# Fitting a nanobody to an acidic, partly aromatic surface

A surface that mixes carboxylates with aromatic rings poses an awkward chemical problem. Covering the rings can release water favorably, but covering an acid without giving it a polar partner is costly. The site studied here, on a CdiI immunity protein domain-containing protein from Pseudomonadota, presents this mixture across several helices and loops.

A script edited a nanobody against it, and each round was compared with the best design so far, called the reference. All structures and binding outcomes were computational predictions, and none was measured.

Target sequence: MTSIERICRDLGLPCGDEFTQDWTYELPEEFRTEEYLNKYILTYSNDNYSESERDLLMQLILDVTNDCLSMGMDTNNEVIVKALDLLSNNHQKHFQLIEYWALDGEPLEDCFALTYKAREIKNKY

Starting nanobody: QLQLVESGGGLVQAGGSMRLSCAASRNVLYMPVGWHRQAPGKQRELVAKIGLDATKYADSVKGRFTISRDNTKNTVYLQMNSLKVEDTAVYYCAADMPRGGLEYWGQGTQVTVSS

The two are predicted to dock like this:
């Protein structure tokens, strides 16, 4: 059982197979809500997950955070702040993921809703 | 902007092996990266694609080609074994931004398989 399969089973999420690209990308909209984002943040802190599994969970958290922001959720919303604080507090473990979302060198209008915050975190450290 | 540079192409005899490299100018760990090929007069086709936890191969290359990545070097490889004349093509590396709809392409490297 892959790490992604385990996480999906633990969270009750539909899971791809060996040919699925970017498993979070294919996650249906009903799992991309504020309520589910809170669930993913709480799950991240579970001591039963390895560092690699926590990187997968952070990818899920950031992907859904980006959706929420894209739909107009305020950056001061409690769940958004929790997600970004979690990333900031664990920035060393997730450096490559931060770099992915930050899209350095691209104009912000061509980037993700999350890019501005990813750049702030990257530049802070 | 992301830059992709292919290398490793050339001339090889049928039955031989060759390894292609795709060097990226920045982190592509969370981006699907694929190898495509275009033979003369044909449409570009997907050969192999590597995502976070999964790989995909065209039926014509399964069991002969292997895609892999080295995240410390931002490089994706295509190992091509048991090469056939029909594998002759320009091979392109491509990376997708999953939710942005953007694609980045290399300039291509020629692979020529002689009988």
């Amino acid at each position: 059982m892959t790490s992604i399969e385990r996480i999906c089973r633990d969270l009750g999420l539909p899971c791809g197979d060996e040919f699925t690209q970017d498993w979070t990308y294919e996650l249906p909209e009903e799992f991309r809500t504020e309520e589910y984002l809170n669930k993913y943040i709480l799950t991240y802190s579970n001591d039963n997950y390895s560092e690699s599994e926590r990187d997968l969970l952070m990818q899920l958290i950031l992907d859904v955070t980006n959706d929420c922001l894209s739909m107009g959720m305020d950056t001061n919303n409690e769940v958004i702040v929790k997600a970004l604080d979690l990333l900031s507090n664990n920035h060393q473990k997730h450096f490559q993921l931060i770099e992915y979302w930050a899209l350095d060198g691209e104009p912000l209008e061509d980037c993700f809703a999350l890019t501005y915050k990813a750049r702030e975190i990257k530049n802070k450290y | 902007q992301l830059q992709l540079v292919e290398s490793g192409g050339g001339l090889v005899q049928a039955g031989g092996s060759m390894r292609l490299s795709c060097a990226a100018s920045r982190n592509v760990l969370y981006m699907p990266v694929g190898w495509h090929r275009q033979a003369p007069g044909k449409q570009r086709e997907l050969v192999a694609k590597i995502g976070l936890d999964a790989t995909k191969y065209a039926d014509s290359v399964k069991g002969r080609f292997t895609i892999s990545r080295d995240n410390t070097k931002n490089t994706v490889y295509l190992q091509m074994n048991s090469l056939k004349v029909e594998d002759t093509a320009v091979y392109y590396c491509a990376a997708d931004m999953p939710r942005g709809g953007l694609e980045y392409w290399g300039q291509g490297t020629q692979v020529t398989v002689s009988s």

Numbering runs sequentially along each chain and follows no antibody scheme. Target residues are marked as such, and all others belong to the nanobody, whose binding loops are CDR1, CDR2 and CDR3.

## Round 1: R26S

R26S was predicted to be tolerated, with no real gain, so the starting design remained the reference. Arg26 in CDR1 had hydrogen-bonded to the backbone of target Asp104, whereas serine found no lasting partner. New contacts elsewhere, including a salt bridge from Arg99 to target Asp63, may have offset the loss.

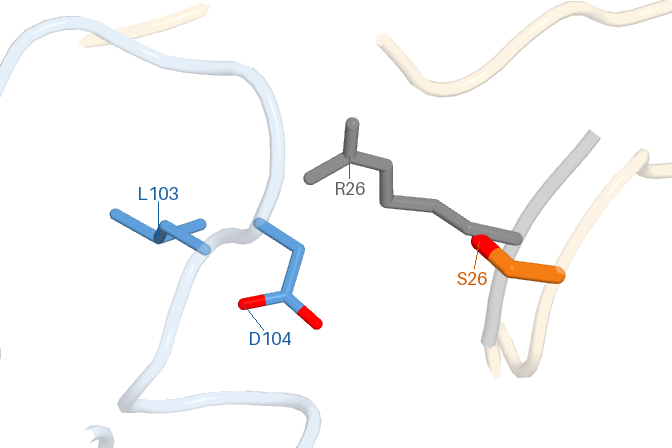
R26S beside target Leu103 and Asp104, with the old side chain gray, the new one orange and target residues blue. Only one of the repeated predictions is pictured each time, with dashes for its possible hydrogen bonds; the text counts only contacts that most of the models share.

## Round 2: P98W

P98W came out about level in the prediction and was not kept. Pro98 in CDR3 had rested against target Asp22 and Tyr100. Tryptophan only grazed target Tyr25 and Tyr100, so its large ring apparently added little useful packing.

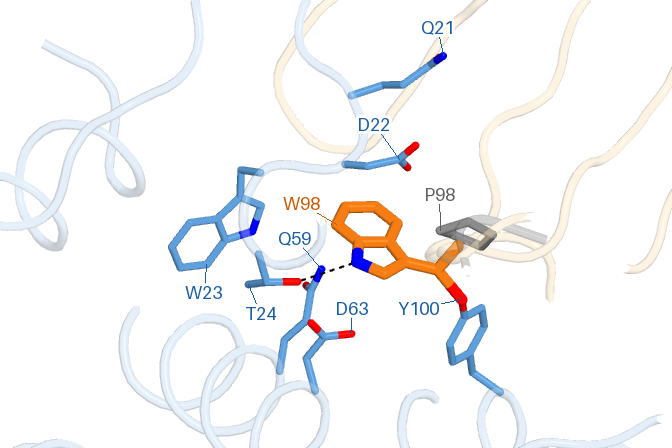
P98W with target Gln21, Asp22, Trp23 and Tyr100.

## Round 3: Y30H + G51P

Y30H + G51P was expected to hurt and was discarded. Tyr30 in CDR1 had hydrogen-bonded to target Asp55 while lying against target Gln59, Gln96, Leu97 and Tyr100. Gly51 in CDR2 had just brushed target Gln21. The variant could not be placed reliably, leaving its contacts unknown. Histidine has less reach than tyrosine and proline restricts the backbone, so either could have been responsible.

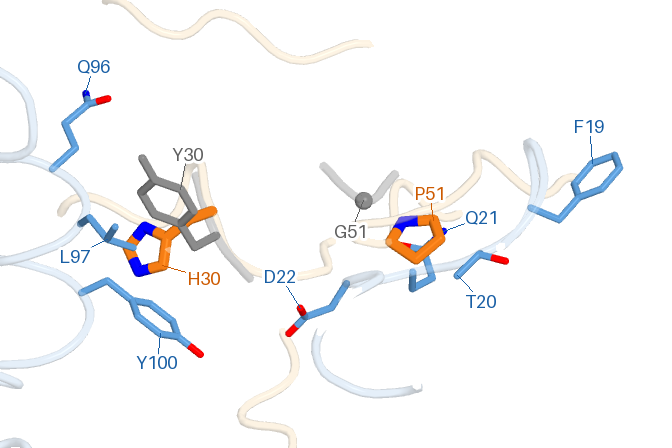
Y30H + G51P overlaid on the reference pose, near target Gln21, Gln96, Leu97 and Tyr100.

## Round 4: A54Y

A54Y came out ahead in the prediction and became the reference. Ala54 in CDR2 had touched target Glu18, and tyrosine lay against target Gln21 instead, plausibly covering more of that loop. The benefit may have been partly indirect, since Asn27 gained a hydrogen bond to target Glu99 and Arg99 a salt bridge to target Asp63.

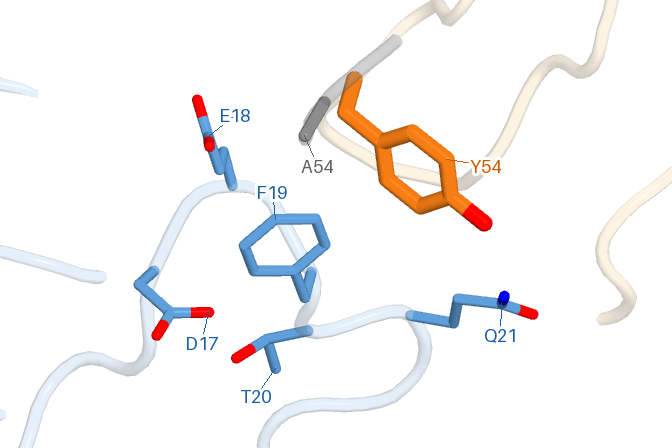
A54Y beside the target loop from Asp17 to Gln21.

## Round 5: Y54H + M97F + R99W

Y54H + M97F + R99W was predicted to be very damaging and was dropped. In the reference, Tyr54 met target Gln21, Met97 lay against target Tyr100, Leu103 and Phe112, and Arg99 formed salt bridges with target Asp22 and Asp63. No dependable model of the new complex emerged. Tryptophan cannot replace arginine's charge, a plausible cost, although these edits were not separated.

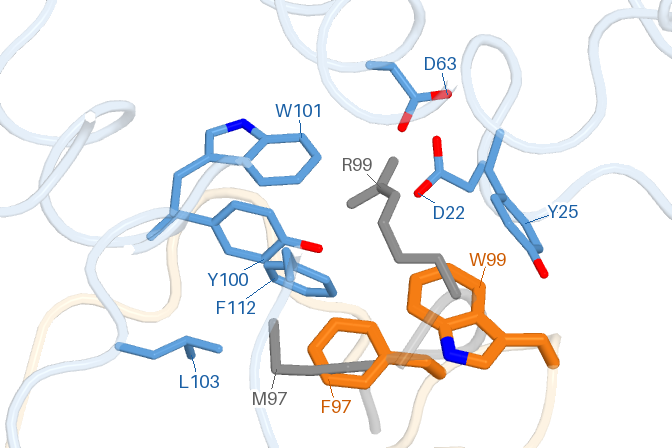
R99W and M97F overlaid on the reference pose, among target Asp22, Asp63, Tyr100 and Phe112.

## Round 6: G100L

G100L was expected to help greatly and was carried forward. Gly100 in CDR3 had scarcely reached target Phe112, while leucine settled against both that ring and target Cys111. Adding a hydrocarbon side chain where there had been none probably shielded this nonpolar patch from water.

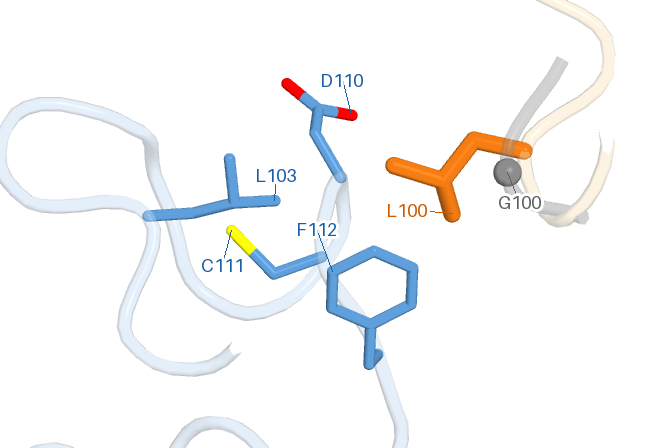
G100L with target Leu103, Asp110, Cys111 and Phe112.

## Round 7: R26Y + R99N + L100I

The prediction put R26Y + R99N + L100I far behind, and the reference stood. Position 26 stayed marginal, and Ile100 kept leucine's partners. Asn99, however, retained only packing against target Tyr25, giving up the salt bridges to target Asp22 and Asp63 and the hydrogen bonds to target Thr24 and Tyr100. That made R99N the likeliest cause.

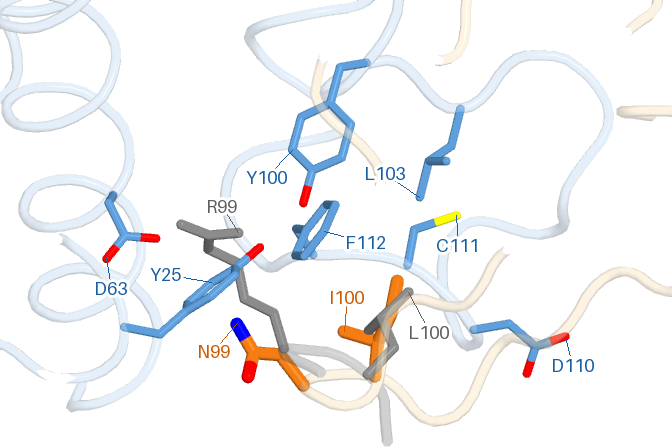
R99N and L100I with target Tyr25, Asp63, Cys111 and Phe112.

## Round 8: R26N + P98M

R26N + P98M was predicted to be advantageous, and both edits entered the reference. Position 26 exchanged a glancing contact with target Leu103 for one with target Glu99. Met98 kept proline's contact with target Tyr25 and also reached target Gln21. A flexible chain may fit here better than the bulky tryptophan of round 2, though P98M was never tried alone.

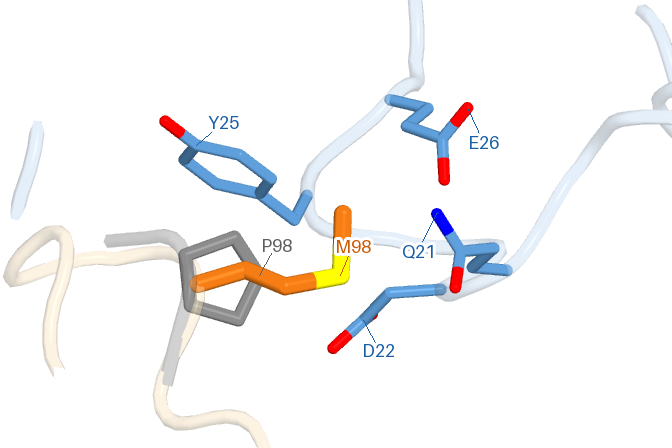
P98M with target Gln21, Asp22, Tyr25 and Glu26.

## Round 9: G51Y

G51Y came out behind in the prediction and was set aside. Glycine had no persistent partner, whereas tyrosine lay along target Gln21, Asp22 and Trp23 and hydrogen-bonded to target Asp22 and Gln59. Meanwhile, Tyr54 lost its packing and backbone hydrogen bond with target Gln21, and took over from Asp53 at target Ile4. Disturbing these neighbors may have cost more than the new ring supplied.

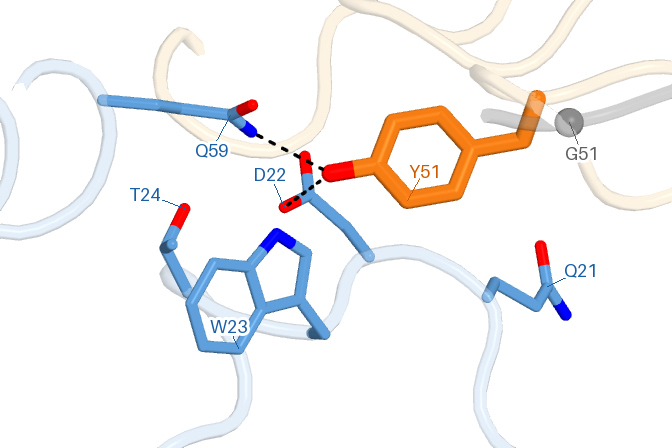
G51Y with target Gln21, Asp22, Trp23 and Gln59.

## Round 10: N26R + G51Y + M97I

N26R + G51Y + M97I was expected to help and became the reference. The restored Arg26 leaned on target Glu99. Ile97 touched target Tyr100, Leu103 and Phe112, of which methionine had by then retained only the first. Tyr51 spanned target Thr20 to Trp23 and hydrogen-bonded to the latter's backbone.

Tyr54 again left target Gln21, but this time found the backbone of target Gly16. Because G51Y alone had fallen behind, its companions presumably either accommodated it or outweighed its cost.

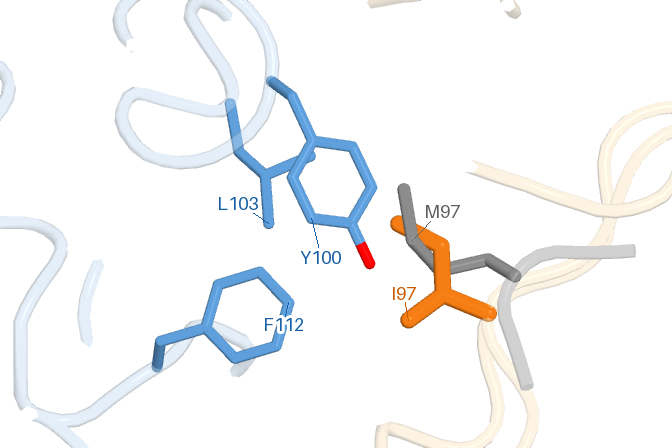
M97I with target Tyr100, Leu103 and Phe112.

## Round 11: Y54K

Y54K was predicted to be highly damaging and was rejected. Tyrosine had covered target Ile4, Gly16 and Asp17 and hydrogen-bonded to the glycine's backbone. Lysine offered only a hydrogen bond to the backbone of target Asp17. Even beside an acidic loop it formed no salt bridge, suggesting that fit mattered more here than charge.

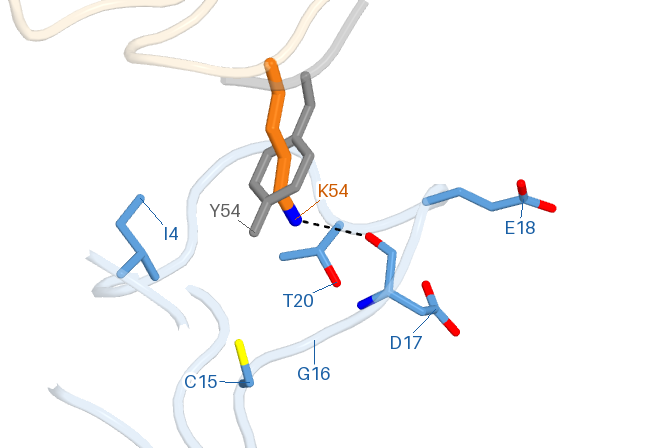
Y54K with target Ile4, Gly16, Asp17 and Glu18.

## Round 12: Y54E + M98N + R99N

Y54E + M98N + R99N fell far behind in the prediction and was not retained. Glu54 lost tyrosine's hold on the target, perhaps repelled by the acidic loop. Position 98 shifted from target Gln21 to target Tyr25. Asn99 hydrogen-bonded to target Asp63, but a neutral amide could not reproduce arginine's salt bridges. Several losses may have added up.

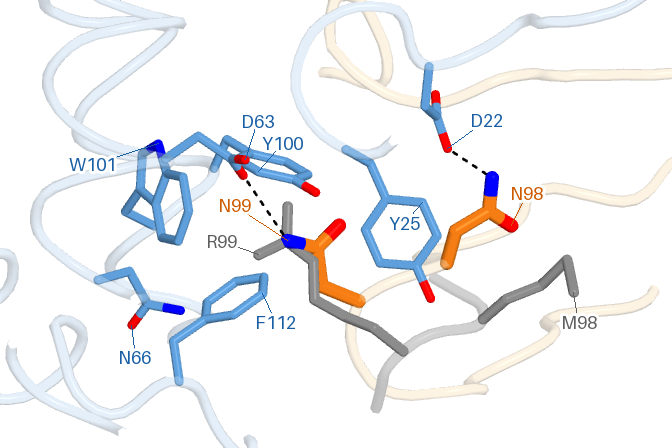
R99N and M98N with target Asp22, Tyr25, Asp63 and Phe112.

## Round 13: P32S + D53L + Y54L

P32S + D53L + Y54L was expected to hurt badly, leaving the reference unchanged. Pro32 had rested on target Gln21, Asp53 had skimmed target Thr2 and Ile4, and Tyr54 had held the loop around target Gly16. The variant's placement was too uncertain for contacts to explain the result, although leucine lacks both the ring and the hydroxyl of Tyr54.

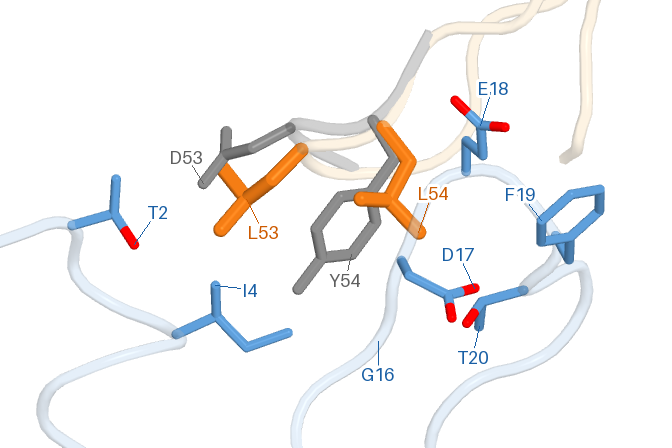
Y54L and D53L overlaid on the reference pose, near target Thr2, Ile4, Gly16 and Asp17.

## Round 14: Y54A + R99K

With Y54A + R99K, the design came out far behind in the prediction and was discarded. Alanine kept none of tyrosine's contacts. Lys99 still lay against target Tyr25 and Phe112 and paired with target Asp63, while exchanging target Asp22 for Asp67. Since charge pairing survived, the missing ring seemed the likelier cause, but lysine was not shown to be harmless.

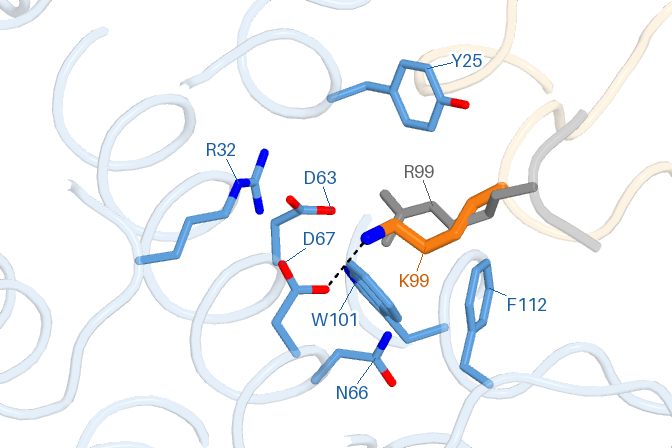
R99K with target Tyr25, Arg32, Asp63, Asp67 and Phe112.

## Round 15: R26T + L29R + Y51L

R26T + L29R + Y51L was predicted to be severely damaging and was dropped. Arg29 gained a salt bridge to target Asp55 and a hydrogen bond to target Gln96, which leucine had only grazed. However, Thr26 lost target Glu99, Leu51 touched only target Gln21, and Tyr54 lost its backbone hydrogen bond. The new ion pair apparently could not make up for these losses.

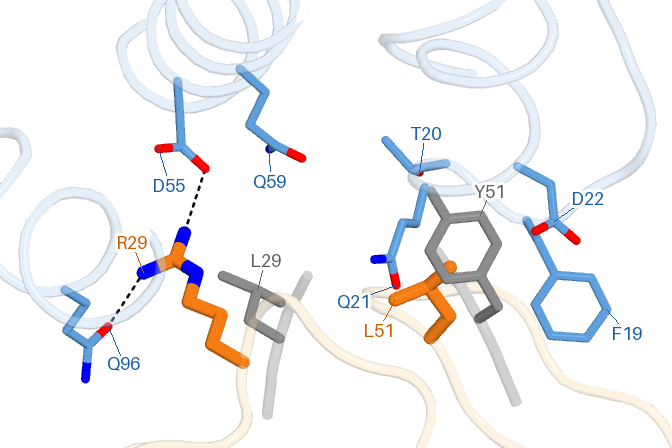
Y51L and L29R with target Gln21, Asp22, Asp55 and Gln96.

## Round 16: N27D + Y51K + Y54F

N27D + Y51K + Y54F was expected to hurt greatly, so the reference held. Asp27 still bonded to target Gln96, but put a negative charge beside target Glu99, formerly a hydrogen-bond partner. Lys51 traded broad packing for a salt bridge to target Asp22. Phe54, lacking the hydroxyl, kept only target Ile4. Any of these changes could have contributed.

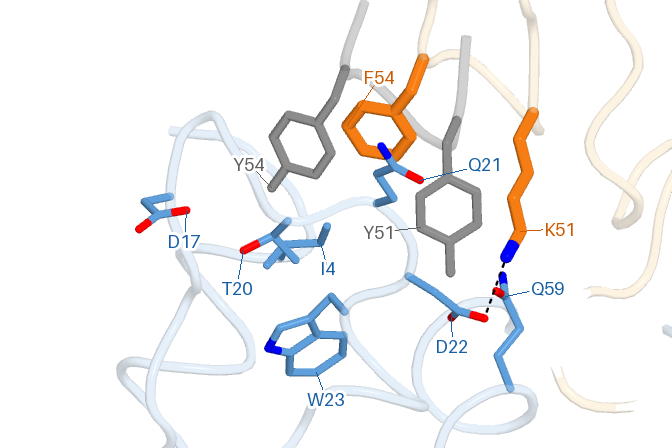
Y51K and Y54F with target Ile4, Asp17, Asp22 and Trp23.

## Round 17: Y51M + D96S + L102K

The prediction placed Y51M + D96S + L102K behind, and it was not adopted. Met51 kept target Gln21 and Asp22 but lost target Thr20 and Trp23. Ser96 gave up a faint contact with target Gln21. Lys102 formed a salt bridge with target Glu106, where leucine had simply packed, and reached target Asp110. Again, added charge pairing seemed insufficient to offset a poorer CDR2 fit.

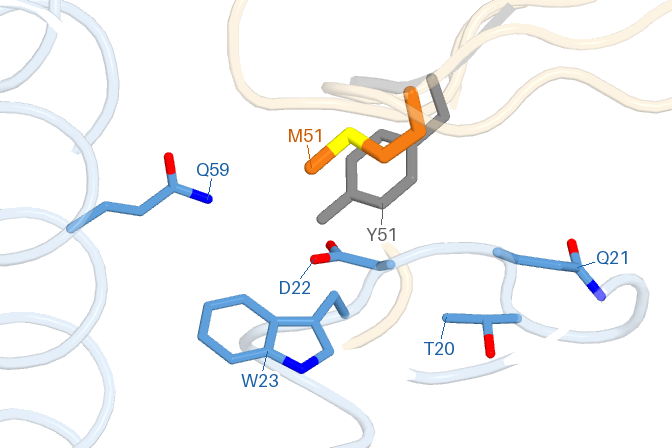
Y51M with target Thr20, Gln21, Asp22, Trp23 and Gln59.

## Round 18: R99N

R99N alone was predicted to be very damaging and was rejected. Asparagine preserved the packing against target Tyr25 and Phe112 but lost the salt bridges to target Asp22 and Asp63. This isolated edit suggested that arginine's charge and reach were worth much more than any repulsion from nearby target Arg32.

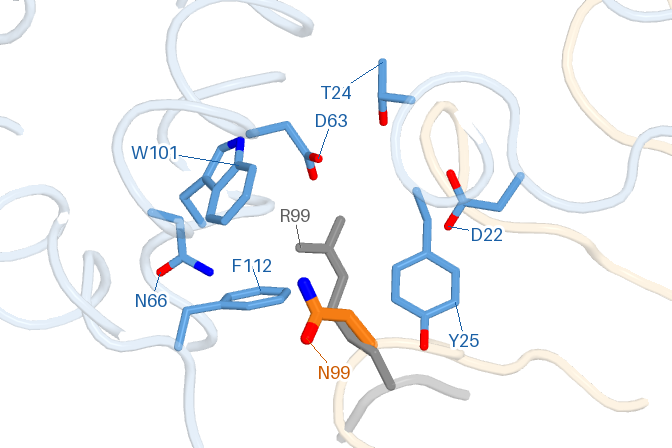
R99N with target Asp22, Tyr25, Asp63 and Phe112.

## The resulting design

The best design overall came from round 10 and carried G51Y + A54Y + M97I + P98M + G100L. It came out far ahead of the start in the prediction, with a confidently modelled interface.

Final nanobody: QLQLVESGGGLVQAGGSMRLSCAASRNVLYMPVGWHRQAPGKQRELVAKIYLDYTKYADSVKGRFTISRDNTKNTVYLQMNSLKVEDTAVYYCAADIMRLGLEYWGQGTQVTVSS

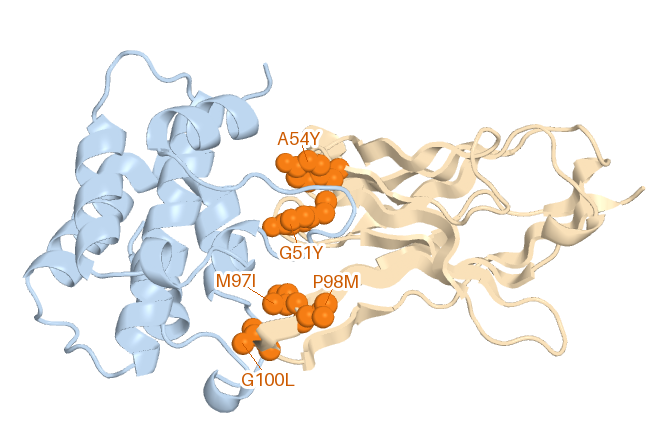
The final complex, with the target pale blue, the nanobody pale orange and side chains that differ from the start as orange spheres.

## What this target wants from a binder

In CDR3, the predictions favored a long, positively charged side chain flanked by nonpolar ones. Arg99 paired with target Asp22 and Asp63, and Leu100 covered target Cys111 and Phe112, each supported by a single-edit comparison. Ile97 and Met98 added packing, though both arrived alongside other edits.

In CDR2, they favored tyrosines that combined packing with hydrogen bonds to the target backbone. Tyr54, against target Ile4, Gly16 and Asp17, had the clearest support. Tyr51, along target Thr20 to Trp23, came out ahead only in combination. In CDR1, Asn27 and Tyr30 supplied neutral hydrogen-bonding groups around target Asp55, Gln96 and Glu99, but neither was tested alone. Position 26 appeared more forgiving.

The predictions argued against a short neutral residue at 99, against replacing either CDR2 tyrosine once both were seated, and against giving up close packing for extra positive charge merely because the target is acidic.